The binder covered a surface of a bacterial BrnT family toxin formed mainly by the target's N-terminal strand and the helical residues beside it. All structures and binding outcomes described here were predicted by computer, and none was measured.

Target sequence: MTFEWDEKKNAINKKKHGISFEMAVRVFLDEKRVEKLDLEHSTLEEERINIIGRVSDMLVLFVVATDRKGNTRIISARRAEKDEEEEYYENYDAR

Starting design, an 88-residue minibinder: SLETYDVTTKTTNGEEKTYKVEAYSPEELEEKALKLIKEVVRKSGAEGVRLEYEYRDPEKKKKVSVTLIVYKDENGEPGDIETKLEIH

Modelled complex:
Amino acid sequence: MTFEWDEKKNAINKKKHGISFEMAVRVFLDEKRVEKLDLEHSTLEEERINIIGRVSDMLVLFVVATDRKGNTRIISARRAEKDEEEEYYENYDAR
Amino acid sequence: SLETYDVTTKTTNGEEKTYKVEAYSPEELEEKALKLIKEVVRKSGAEGVRLEYEYRDPEKKKKVSVTLIVYKDENGEPGDIETKLEIH
């Protein structure tokens, strides 16, 4: 799996949310992650995907990414909100 | 715990150097690597620098390879840094 990002955006994200993009990519190791296409922010050339995934026992993240020529580009990452965390566990249990 | 990492730089004019970098976490390692690549490109006679390092993800134990790339901007300062990361 390969990932990419702009370090200015990583720095802003760390300052705003306390989450690094290095941490954020760990959601893609979660086989139970929820992936959803963000129709409002997708274009014909670039699909934006929202991911809800767990990176540790105590930490569920909401990650925004796009696909760029076989690399996943990280746009933003934050802790999941209560409703997003509930969606994560509901999807987990529904299998 | 404190770990020591190899961080390798290669300039566009072919100069290569390996640094020993100590860090308590991958996050601290990343912070030091960003400082290092900016310093190297700023002080180098070359147009750009590629920086590489590896670590093991503490949770999933996967090997992680990181590459930073930067070029000088029109003022001779570090431009935008692009990061690529691979999980093995």

In the starting model, the binder's fifth strand and the loop preceding it ran alongside target residues M1 to E7, joined to them by backbone hydrogen bonds. The binder's first helix faced target E7, K14 and E22, while binder residues 57 to 62 lay near target R26 and L29. All mutations were in the binder, and each variant was built on, and compared with, the best design so far.

## Variant 1: T83Y

T83Y scored far below the starting design. Binder T83, in the fifth strand, had paired with the backbone of target W5, rested against W5 and E7, and hydrogen-bonded to E7. The tyrosine variant could not be placed reliably on the target, which suggested that this site had too little room for an aromatic ring.

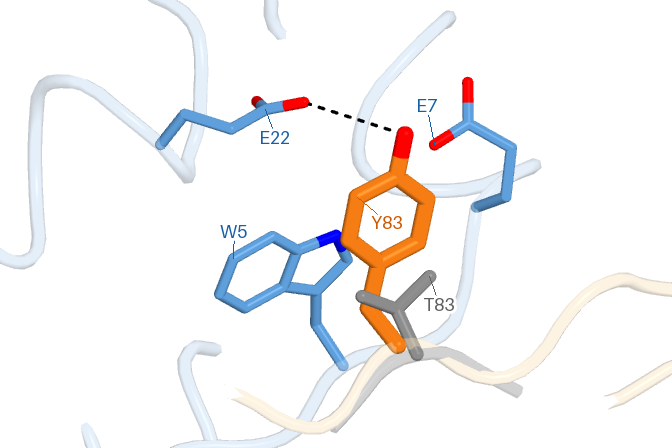
T83Y with target W5, E7 and E22, showing the old side chain in gray, the new one in orange and target residues in blue. Here and below, any dashes link polar atoms that lie close in one sampled model; the text counts only contacts that most of the models share.

## Variant 2: D80Y

With D80Y, the binder scored below the starting design. The loop aspartate had formed a salt bridge with target K8 while lying near the like charge of target D6. No dependable bound arrangement emerged for the variant. The lost bridge, the bulk of tyrosine or both may have been responsible.

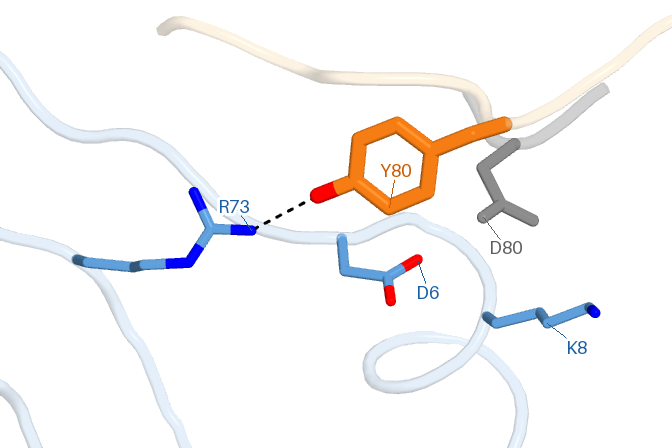
D80Y beside target D6, K8 and R73.

## Variant 3: I81V

I81V scored about level with the starting design and was not kept. At this loop position, valine preserved both the backbone hydrogen bond and the packing with target E7. The extra carbon of isoleucine apparently contributed little.

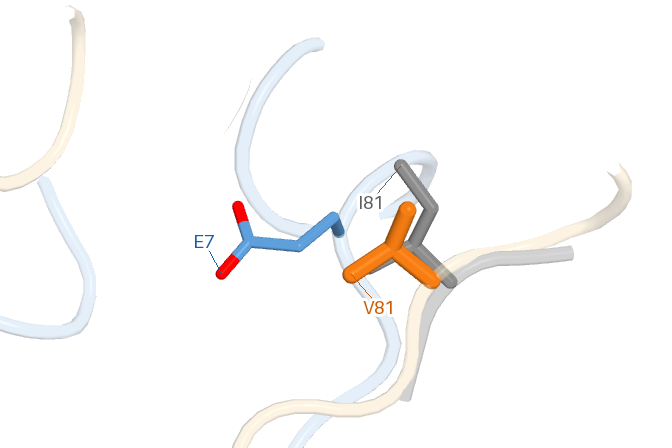
I81V next to target E7.

## Variant 4: L34A

The L34A variant scored below the starting design. Leucine had reached from the binder's first helix to lie against target E7, and with alanine the placement of the binder became uncertain. The shorter side chain may have removed support from the interface or from the binder's own fold.

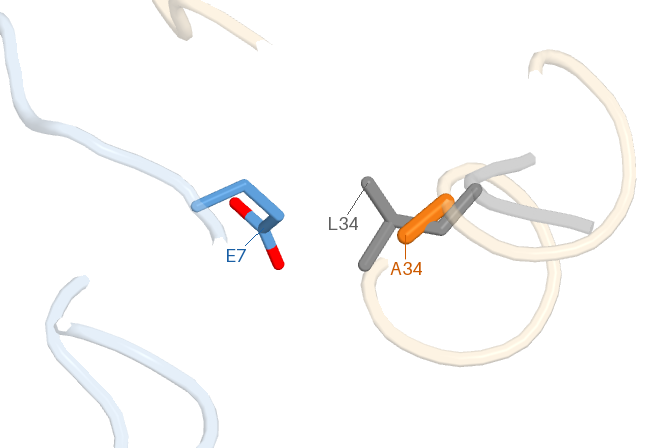
L34A with target E7.

## Variant 5: I87W

I87W scored on a par with the starting design and was set aside. Near the end of the fifth strand, isoleucine had contacted target F3 and L29. Tryptophan kept those contacts and the backbone hydrogen bond to target M1, and added packing against target M1, V25 and R26, while binder E86 lost its contact with target T2. This largely nonpolar patch accommodated a bigger side chain without rewarding it.

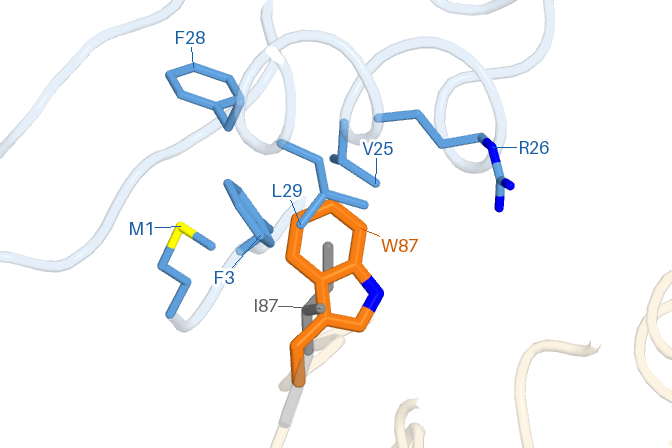
I87W among target M1, F3, V25, R26, F28 and L29.

## Variant 6: K62R

K62R scored above the starting design and became the best design so far. Lysine, in the binder's fourth strand, had leaned on target L29, whereas arginine only grazed it. The positive charge was conserved and no new interaction appeared, so the contacts did not explain the gain.

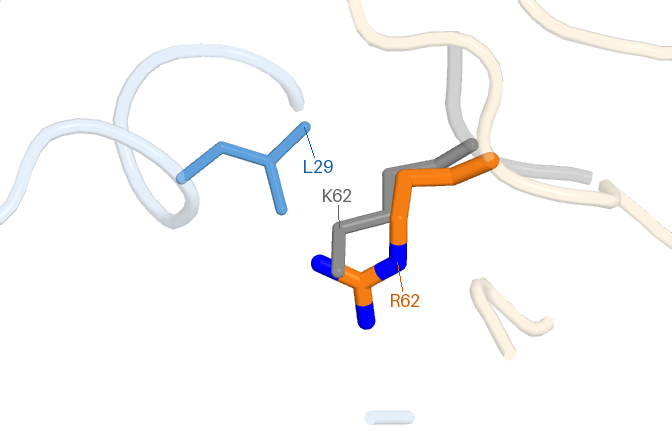
K62R near target L29.

## Variant 7: L85E

Added to the K62R design, L85E scored far below it. Binder L85, in the fifth strand, had paired with the backbone of target F3 and laid its side chain against target W5. The variant yielded no trustworthy complex. Burying a carboxylate there would probably strip it of water without supplying a compensating partner.

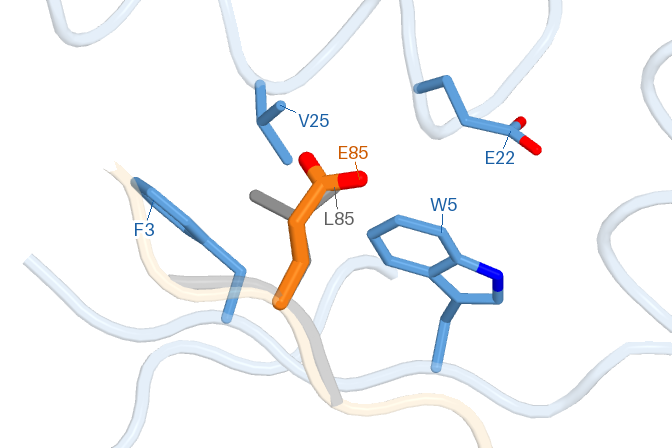
L85E with target F3, W5, E22 and V25.

## Variant 8: E86I

E86I scored about even with the best design so far and was not adopted. The fifth-strand glutamate had rested on target T2, while isoleucine only brushed target M1 and T2. Elsewhere, target R26 exchanged a salt bridge with binder E59 for one with binder E27, with no evident net benefit.

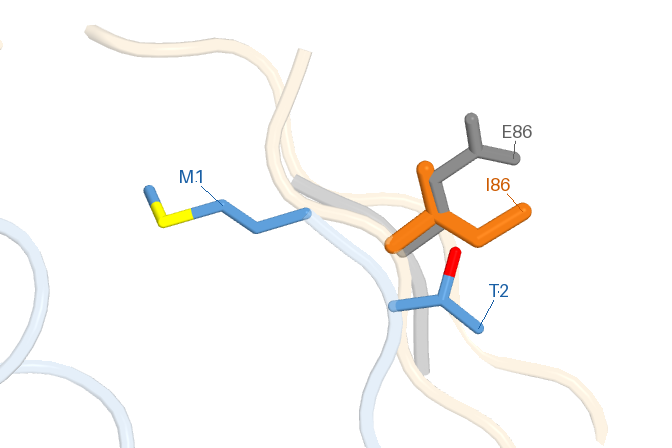
E86I alongside target M1 and T2.

## Variant 9: I87V

The I87V variant scored level with the best design so far, which stayed in place. Valine maintained the backbone hydrogen bond to target M1 and the contacts with target F3 and L29, and binder L85 gained packing against F3. A smaller nonpolar side chain seemed sufficient here.

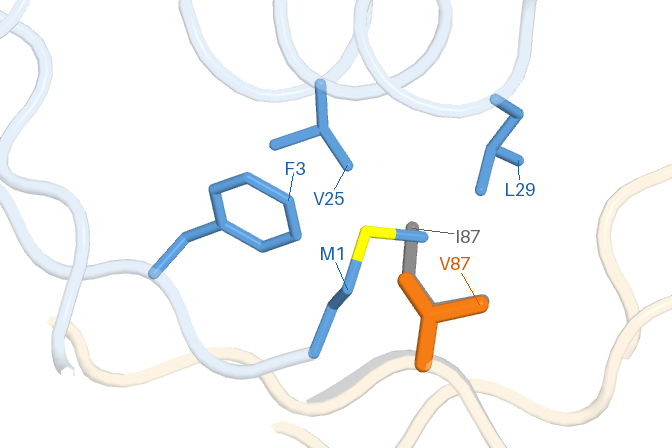
I87V facing target M1, F3, V25 and L29.

## Variant 10: I87E

I87E scored far below the best design so far. It replaced the hydrocarbon that had covered target F3 and L29 with a charged group, and the binder no longer had a well-defined position. Since valine and tryptophan were both tolerated, charge was a likelier cause than size.

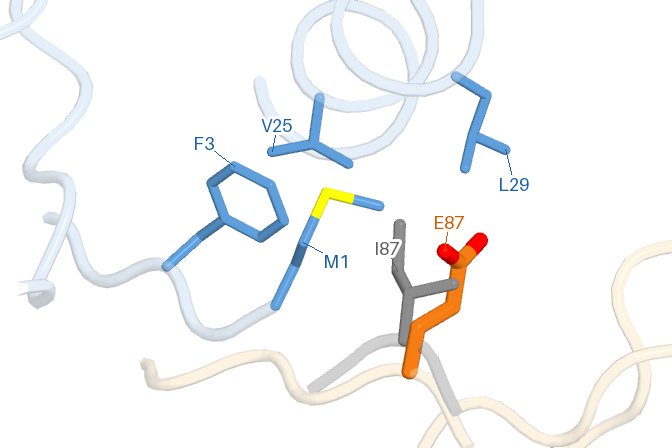
I87E, laid onto the earlier design's pose, with target M1, F3, V25 and L29.

## Variant 11: I69T

I69T scored above the best design so far and was carried forward with K62R. Neither isoleucine nor threonine at this fourth-strand position touched the target consistently, and the only change in contacts was the loss of packing between binder E86 and target T2. The interface offered no explanation, although an effect on the binder's own structure was possible.

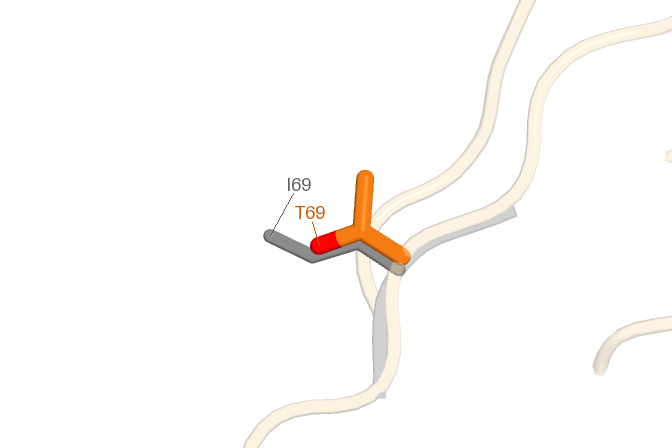
I69T, with no target residue close enough to be drawn.

## Variant 12: K60I

The K60I variant scored far above the best design so far and replaced it. In the loop between the binder's third and fourth strands, lysine had touched only target L29. Isoleucine settled against both R26 and L29, although binder E59 lost its salt bridge with R26. A branched, uncharged side chain plausibly made a better partner for the target's leucine and the aliphatic stem of its arginine, and it also removed a positive charge from the arginine's vicinity.

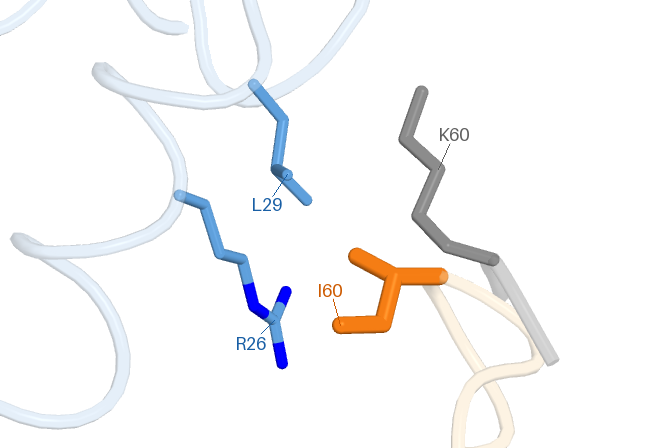
K60I against target R26 and L29.

## Variant 13: E30K, D80N, K84V and E86I

Together, E30K, D80N, K84V and E86I scored above the best design so far, and all four were retained. In the binder's first helix, E30 had bridged to target K14 but sat close to the acidic target residues E7 and E22. K30 formed salt bridges with both acids instead. D80N gave up the bridge to target K8 and removed a like charge near target D6, leaving only faint contact with either.

In the fifth strand, binder K84 had lain against target T2, whereas V84 skimmed target T2, F3 and E4. Binder I86 packed against T2, which E86 had by then only brushed. Better charge matching was a plausible source of the gain, particularly as E86I alone had been neutral in an earlier design, but no single mutation could be credited.

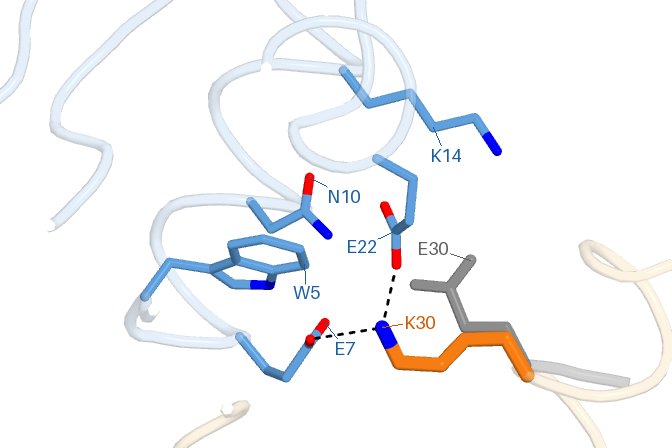
E30K with target W5, E7, N10, K14 and E22.

## Variant 14: I60T, T83V, L85E and I87V

The combination of I60T, T83V, L85E and I87V scored far below the best design so far. It altered the loop residue covering target R26 and L29 along with three strand residues that faced target F3, W5 and E7, and no reliable complex was obtained. L85E was the leading suspect because it had caused a similar drop alone, whereas I87V had not. This variant could not separate out the effects of I60T or T83V.

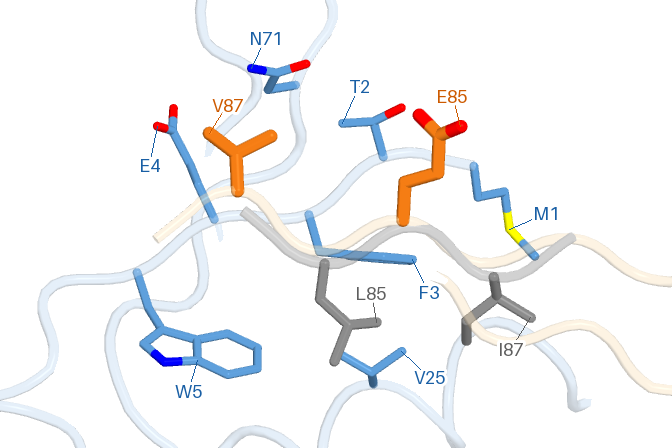
L85E and I87V with target M1 to W5, V25 and N71.

## Variant 15: T83S

T83S scored about the same as the best design so far and was not kept. Serine reproduced the backbone pairing with target W5, the packing against target W5 and E7, and the hydrogen bond to E7. The methyl group of threonine therefore appeared dispensable.

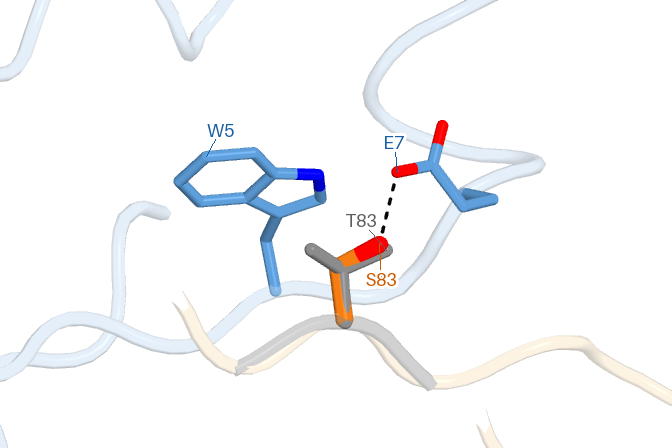
T83S beside target W5 and E7.

## Variant 16: D57Q

With D57Q, the binder scored level with the best design so far, and aspartate was retained. In the binder's third strand, D57 had formed a salt bridge with target R26. Glutamine simply rested against that arginine while binder E59 took up a bridge to it, which may have offset the loss.

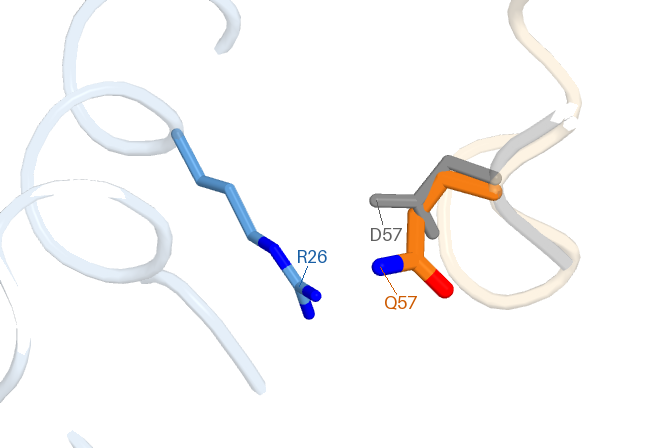
D57Q next to target R26.

## Variant 17: T83V

T83V scored on a par with the best design so far and was not adopted. Valine kept the backbone pairing with target W5 and the packing against target W5 and E7, but had no hydroxyl to hydrogen-bond with E7. Binder K30 gained packing against target E22. Taken with the serine and tyrosine variants, this suggested that small size mattered more at binder position 83 than the side-chain hydrogen bond.

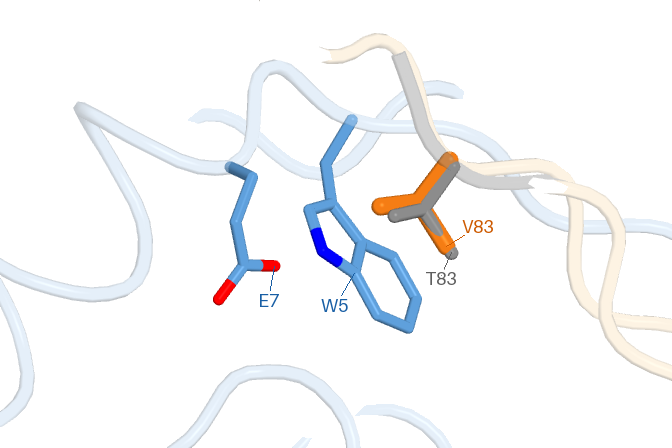
T83V with target W5 and E7.

## Final design and target preferences

The best design overall was variant 13, which carried E30K, K60I, K62R, I69T, D80N, K84V and E86I. It scored far above the starting design, and its interface was predicted with confidence.

Final sequence: SLETYDVTTKTTNGEEKTYKVEAYSPEELKEKALKLIKEVVRKSGAEGVRLEYEYRDPEIKRKVSVTLTVYKDENGEPGNIETVLIIH

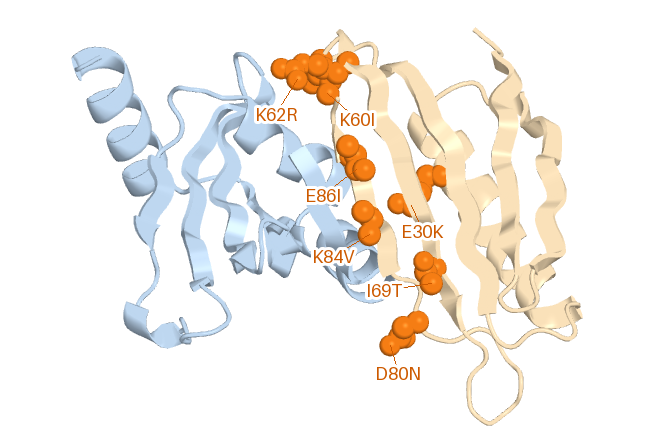
The whole final complex, with the target in pale blue, the binder in pale orange and side chains that differ from the start as orange spheres.

The predictions favored a binder that paired along the target's N-terminal segment, with backbone hydrogen bonds from binder positions 81, 83, 85 and 87 to target E7, W5, F3 and M1, respectively. Isoleucine or valine served at position 81, and a small side chain (threonine, serine or valine) at position 83. Leucine suited position 85 against target W5, while position 87 accepted nonpolar residues from valine to tryptophan.

Around this strand, the models favored isoleucine at binder position 60, against target R26 and L29, and leucine over alanine at position 34, against target E7. Lysine at binder position 30 complemented target E7 and E22, though it was tested only in combination. Binder R62 and T69 were also favored, for reasons the contacts did not reveal. For predicted binding, the changes to avoid were tyrosine at position 80, alanine at position 34 and, above all, a bulky ring at position 83 or an acidic side chain at position 85 or 87.